The target is the crossover junction endodeoxyribonuclease RuvC from Thermus thermophilus.

Target sequence: MVVAGIDPGITHLGLGVVAVEGKGALKARLLHGEVVKTSPQEPAKERVGRIHARVLEVLHRFRPEAVAVEEQFFYRQNELAYKVGWALGAVLVAAFEAGVPVYAYGPMQVKQALAGHGHAAKEEVALMVRGILGLKEAPRPSHLADALAIALTHAFYARMGTAKPL

Starting minibinder: GKEEDYRRYDRVSRALRSVIFEILKRKNEPTIPEKLIREFVELLADFTEIINILDKKGLLTESIEVQKFVLFQLIGRVTEMLEAKQ

All structures and mutation effects here come from computational prediction, not measurement.

## Step 1

Phe69Asp and Gln73Val, both in the binder's third helix, raise computed binding sharply. Asp69 keeps the old ring's contacts with target Leu26 and Phe156, leaves Met160 and forms a salt bridge with Arg159. Val73 gives up a hydrogen bond to the target's Leu26 backbone but nestles among Leu26, Ile132 and Phe156, a hydrophobic patch that plausibly suits it better than glutamine. Either mutation could supply the gain, and both enter the incumbent, the best design so far.

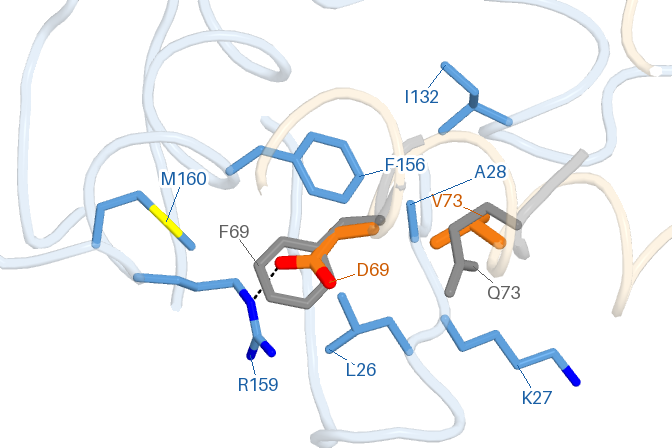
Gln73Val and Phe69Asp, with old side chains in gray, new ones in orange, and target Leu26, Ile132, Phe156 and Arg159 in blue. Dashes in these pictures mark polar contacts in a single prediction; a bond that most other predictions lack is treated as absent in the text.

## Step 2

With Arg17Leu and Val70Tyr, the design is predicted to bind far more weakly. In the first helix, position 17 trades target Ala115 for Met128. Val70 sits among target Leu114, Ile132 and Phe156; tyrosine also reaches Ala113 and Met128 and hydrogen-bonds to the backbone of Leu114 and Gly116. Despite these additions, its bulk may disturb the fit, since binder Val73 loses target Phe156. The incumbent stays.

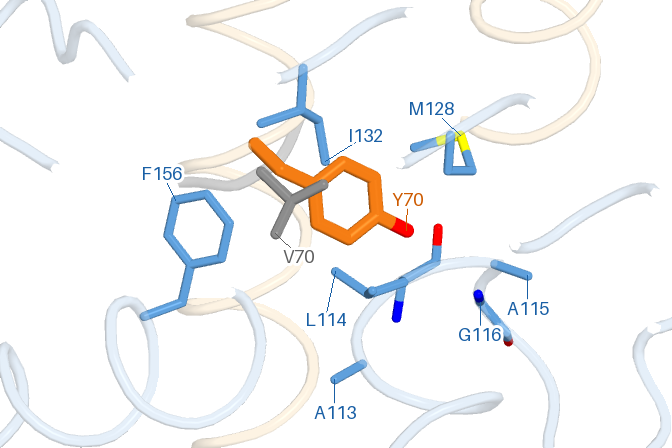
Val70Tyr beside target Leu114, Gly116, Met128, Ile132 and Phe156.

## Step 3

Lys27Ala and Val70Thr leave computed binding about level. The binder's loop residue Lys27 only grazes the target, so alanine has little to lose. Thr70 drops target Leu114 and Ile132, keeps Phe156 and hydrogen-bonds to the Ala113 backbone. Its valine-like size may explain the tolerance. Neither mutation is kept.

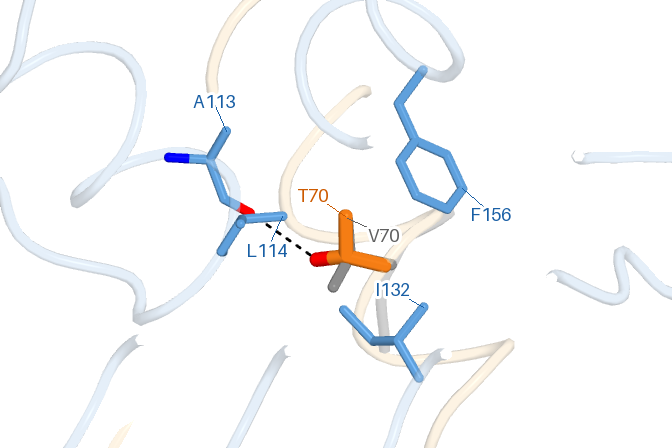
Val70Thr with target Ala113, Leu114, Ile132 and Phe156.

## Step 4

The pair Glu62Phe and Val73Leu is predicted to be harmful. Phe62, in the third helix, still lies against target Tyr157 and Met160 but cannot make glutamate's hydrogen bond to Thr162. The longer Leu73 adds target Lys27, while binder Val66 and Val70 lose some hydrophobic contacts. The missing bond or crowding at position 73 could be responsible, and both mutations are dropped.

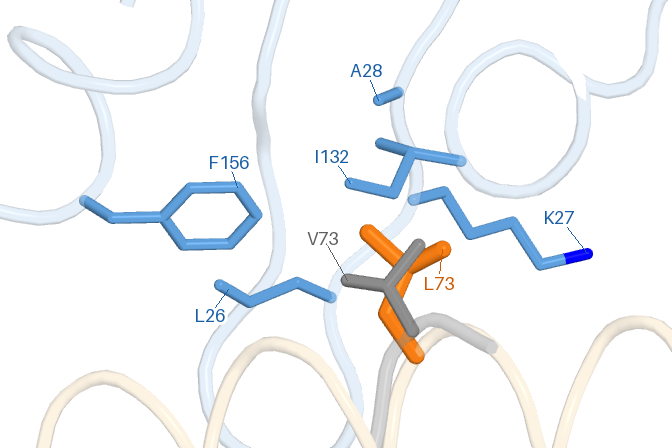
Val73Leu among target Leu26, Lys27, Ile132 and Phe156.

## Step 5

Arg17Val with Asp69Phe is predicted to be harmless, and the incumbent stands. Position 17 switches from target Ala115 to Met128. Phe69 replaces the salt bridge to target Arg159 with packing against it and regains Met160. Undoing Phe69Asp at no apparent cost suggests that Val73 drives the gain in step 1, although Val17 could mask a loss.

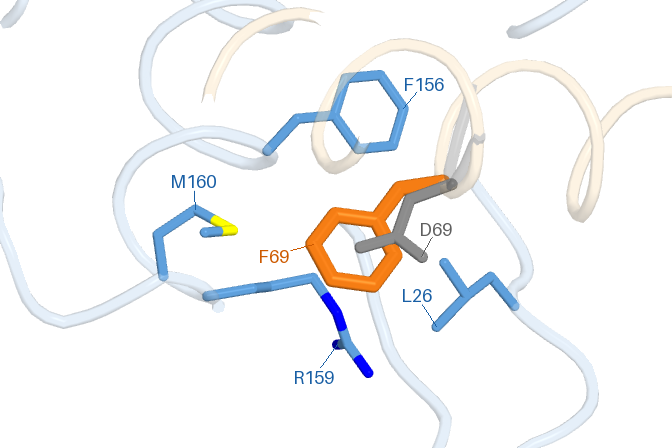
Asp69Phe next to target Leu26, Phe156, Arg159 and Met160.

## Step 6

Computed binding goes up with Leu24Val and Leu44Ser. Where Leu24 merely brushes the target, Val24 in the first helix settles against target Leu127, Arg130 and Gly131, and its backbone hydrogen-bonds to Arg130. The binder's adjoining loop also gains contact with target Leu135 and Lys136. Position 44, in the second helix, has no lasting target contact before or after, so Val24 is the likelier cause, though it is not tested alone. Both mutations carry forward.

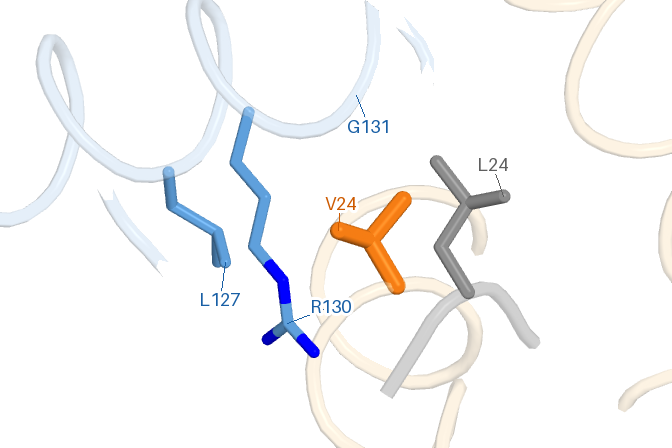
Leu24Val with target Leu127, Arg130 and Gly131.

## Step 7

Arg17Phe and Val73Ile send computed binding steeply down. In the incumbent, Arg17 touches target Gly116, and Val73 sits among target Leu26, Ile132 and Phe156. The variant cannot be placed reliably on the target, so its contacts offer no explanation. It is set aside.

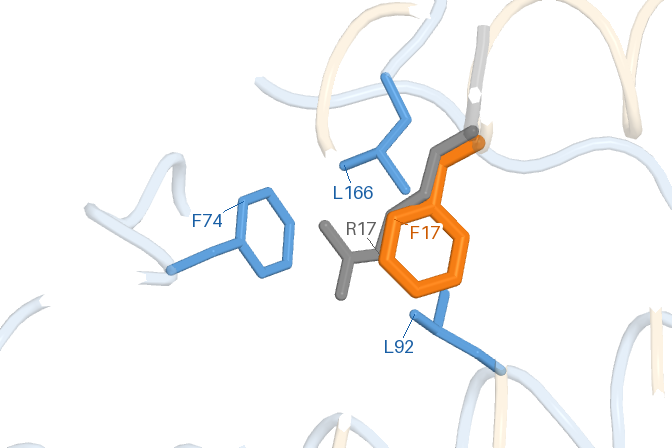
Arg17Phe, with the incumbent overlaid on the variant's pose, and target Phe74, Leu92 and Leu166.

## Step 8

The design with Ser63Leu and Glu65Asn, both in the third helix, is predicted to bind slightly more tightly. Leu63 rests against target Gln112, which serine scarcely reaches, and Asn65 keeps glutamate's contact with target Met160. The extra packing or the removed charge might account for the small gain. This becomes the incumbent.

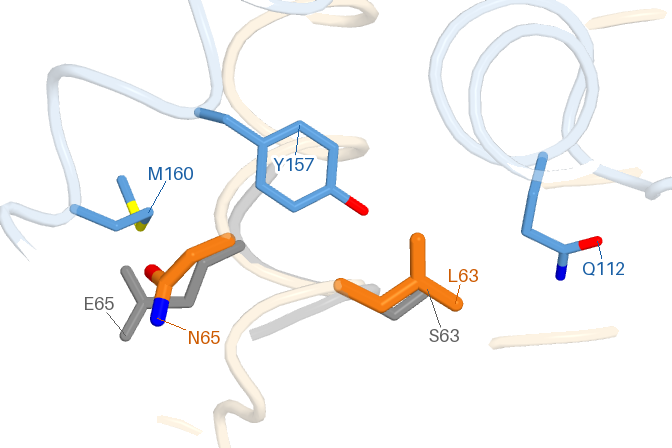
Ser63Leu and Glu65Asn near target Gln112, Tyr157 and Met160.

## Step 9

Lys27Gln and Leu63Glu make no appreciable difference to predicted binding. Binder Gln27 loses target Lys136 but hydrogen-bonds to Arg130 and the Leu135 backbone, while Glu63 adds a hydrogen bond to target Gln112. Binder Val24 loses its backbone bond to target Arg130, so gains and losses may cancel. The incumbent is unchanged.

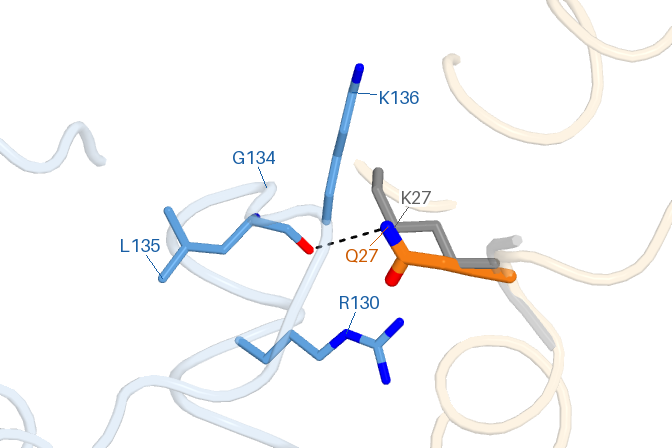
Lys27Gln beside target Arg130, Gly134, Leu135 and Lys136.

## Step 10

Computed binding holds roughly steady with Lys25Tyr and Arg77Asn. Tyr25, in the first helix, only skims target Leu127, which the lysine lies against. In the third helix, Arg77 hydrogen-bonds to the target backbone at Ala28, Ile132 and Leu133, but sits near the like charge of target Lys27. Asn77 bonds to that lysine and to the backbone of target Gly131 and Ile132, apparently a fair exchange. Neither mutation is adopted.

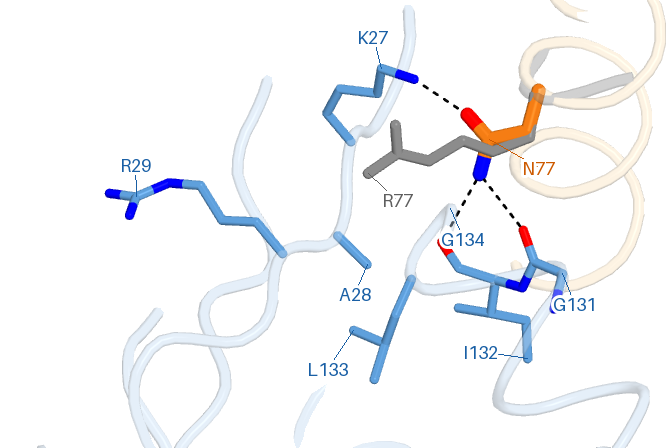
Arg77Asn with target Lys27, Ala28, Gly131, Ile132 and Leu133.

## Step 11

Phe21Ile and Val24Thr, in the first helix, are together predicted to be harmless. Ile21 keeps target Met128 but loses Glu124 and Leu127. Thr24 loses target Leu127 and Gly131 while preserving its backbone bond to Arg130. New contacts, including those from binder Arg17 and Leu74 to target Met128, may compensate. The incumbent remains.

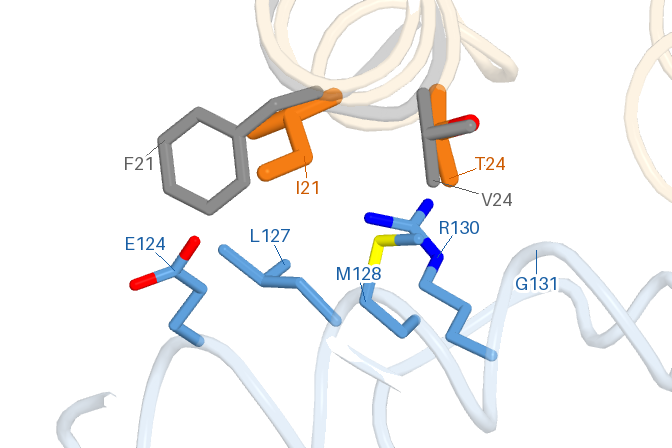
Val24Thr and Phe21Ile along target Glu124, Leu127, Met128 and Arg130.

## Step 12

With Lys25Asn and Glu80Gln, predicted binding is essentially unchanged. Asn25 maintains the contact with target Leu127. Gln80, in the third helix, loses glutamate's salt bridge to target Lys27, which suggests that this charge pair contributes little. The variant is not kept.

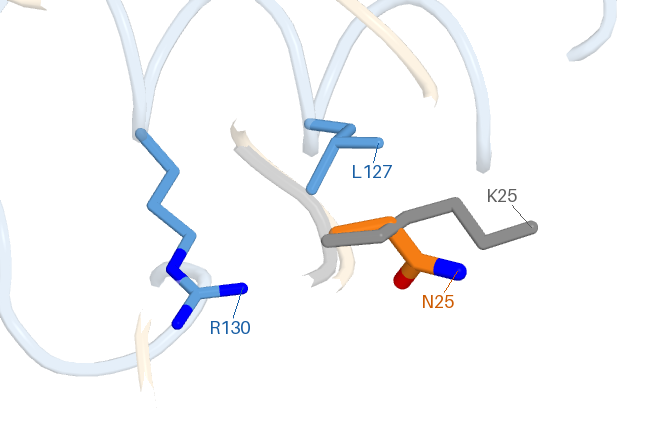
Lys25Asn near target Leu127 and Arg130.

## Step 13

Val70Tyr with Arg77Leu is predicted to be very harmful, and the incumbent stays. No trustworthy bound arrangement emerges, so only the old contacts offer clues. Leucine cannot reproduce arginine's hydrogen bonds to the target backbone, and tyrosine may overfill the space among target Leu114, Ile132 and Phe156. That reading agrees with step 2, though neither step isolates Tyr70.

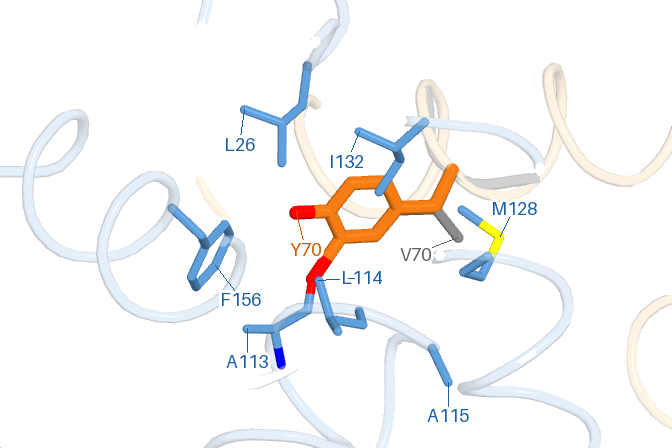
Val70Tyr, with the incumbent overlaid on the variant's pose, and target Leu114, Met128, Ile132 and Phe156.

## Step 14

Lys27Ala and Val70Thr, now applied to the current incumbent, again leave computed binding about the same. Ala27 gives up lysine's packing against target Arg130, Leu135 and Lys136, so those contacts look dispensable. Thr70 again bonds to the target's Ala113 backbone, this time keeping Leu114 and Ile132 and losing Phe156. Neither carries forward.

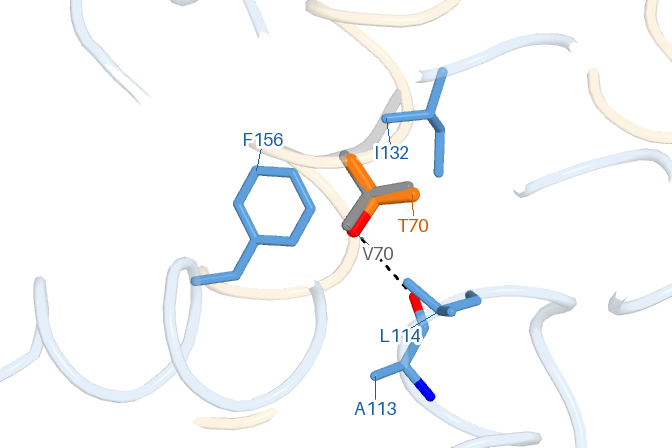
Val70Thr amid target Ala113, Leu114, Ile132 and Phe156.

## Step 15

Asn28Asp and Val73Phe give a design predicted to bind much more weakly. In the binder's loop, Asp28 loses hydrogen bonds to the target's Lys136 backbone and to Glu137, whose charge may repel it. Phe73 keeps valine's partners and spreads to target Ala25, Lys27 and Ala28, yet may be too bulky to seat well. Either mutation could do the damage, and both are discarded.

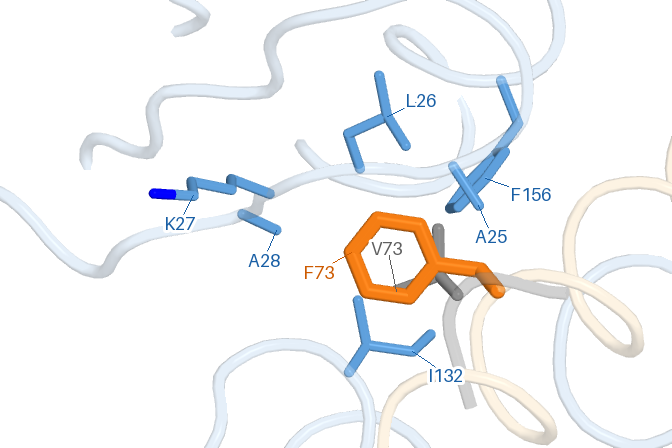
Val73Phe with target Ala25, Leu26, Lys27, Ala28, Ile132 and Phe156.

## Step 16

Computed binding goes down with Leu63Glu and Asp69Tyr. Glu63 hydrogen-bonds to target Gln112, as in the neutral step 9, which casts suspicion on Tyr69. The tyrosine touches target Leu26, Phe156 and Arg159 without a salt bridge, but so does the tolerated Phe69 of step 5. Its hydroxyl may instead nudge the helix, as binder Gln67 loses its bond to the target's Gln112 backbone and Val70 loses target Ile132. The incumbent holds.

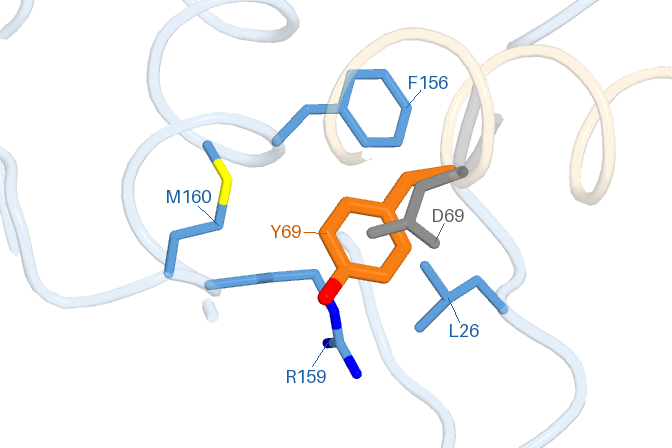
Asp69Tyr beside target Leu26, Phe156, Arg159 and Met160.

## The resulting design

The best design overall comes from step 8 and is predicted to bind far more tightly than the start. It carries Leu24Val, Leu44Ser, Ser63Leu, Glu65Asn, Phe69Asp and Gln73Val, and its interface is modelled with confidence.

Final sequence: GKEEDYRRYDRVSRALRSVIFEIVKRKNEPTIPEKLIREFVELSADFTEIINILDKKGLLTELINVQKDVLFVLIGRVTEMLEAKQ

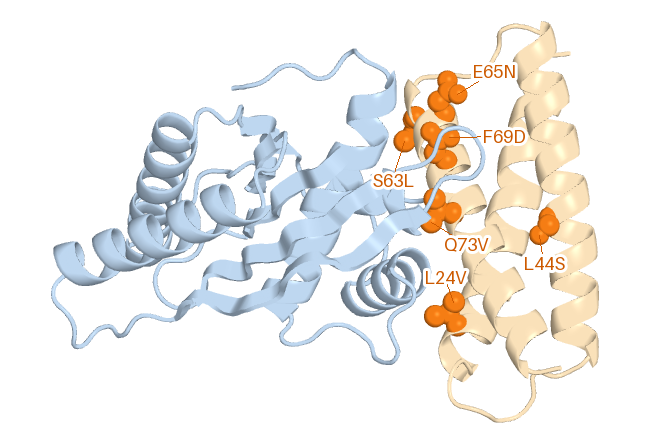
The whole final complex, with the target pale blue, the binder pale orange and side chains that differ from the start as orange spheres.

## What the predictions favor

The binder's third helix carries the hydrophobic center of the interface, with Val66, Val70 and Val73 covering target Leu26, Leu114, Ile132, Phe156 and Tyr157. Because mutations come in pairs, preferences at single positions are inferences. The clearest is for compact side chains: valine at 73, and valine or threonine at 70. The first helix meets the target from Glu124 to Gly131, and likewise appears to favor valine or threonine at binder position 24, with phenylalanine or isoleucine at 21.

The surrounding binder positions are more permissive. Aspartate or phenylalanine serves at 69, and arginine or asparagine at 77, where both can hydrogen-bond to the target backbone. Leu63 with Asn65 brings a slight predicted benefit, while positions 25, 27 and 80 tolerate the substitutions tried.

The predictions disfavor every variant with tyrosine at 69 or 70, or with leucine, isoleucine or phenylalanine at 73. More tentatively, they favor keeping hydrogen-bonding side chains at 28, 62 and 77 and avoiding leucine or phenylalanine at 17. At the center of this interface, larger side chains can touch more of the target, yet the designs with compact ones are predicted to bind more tightly.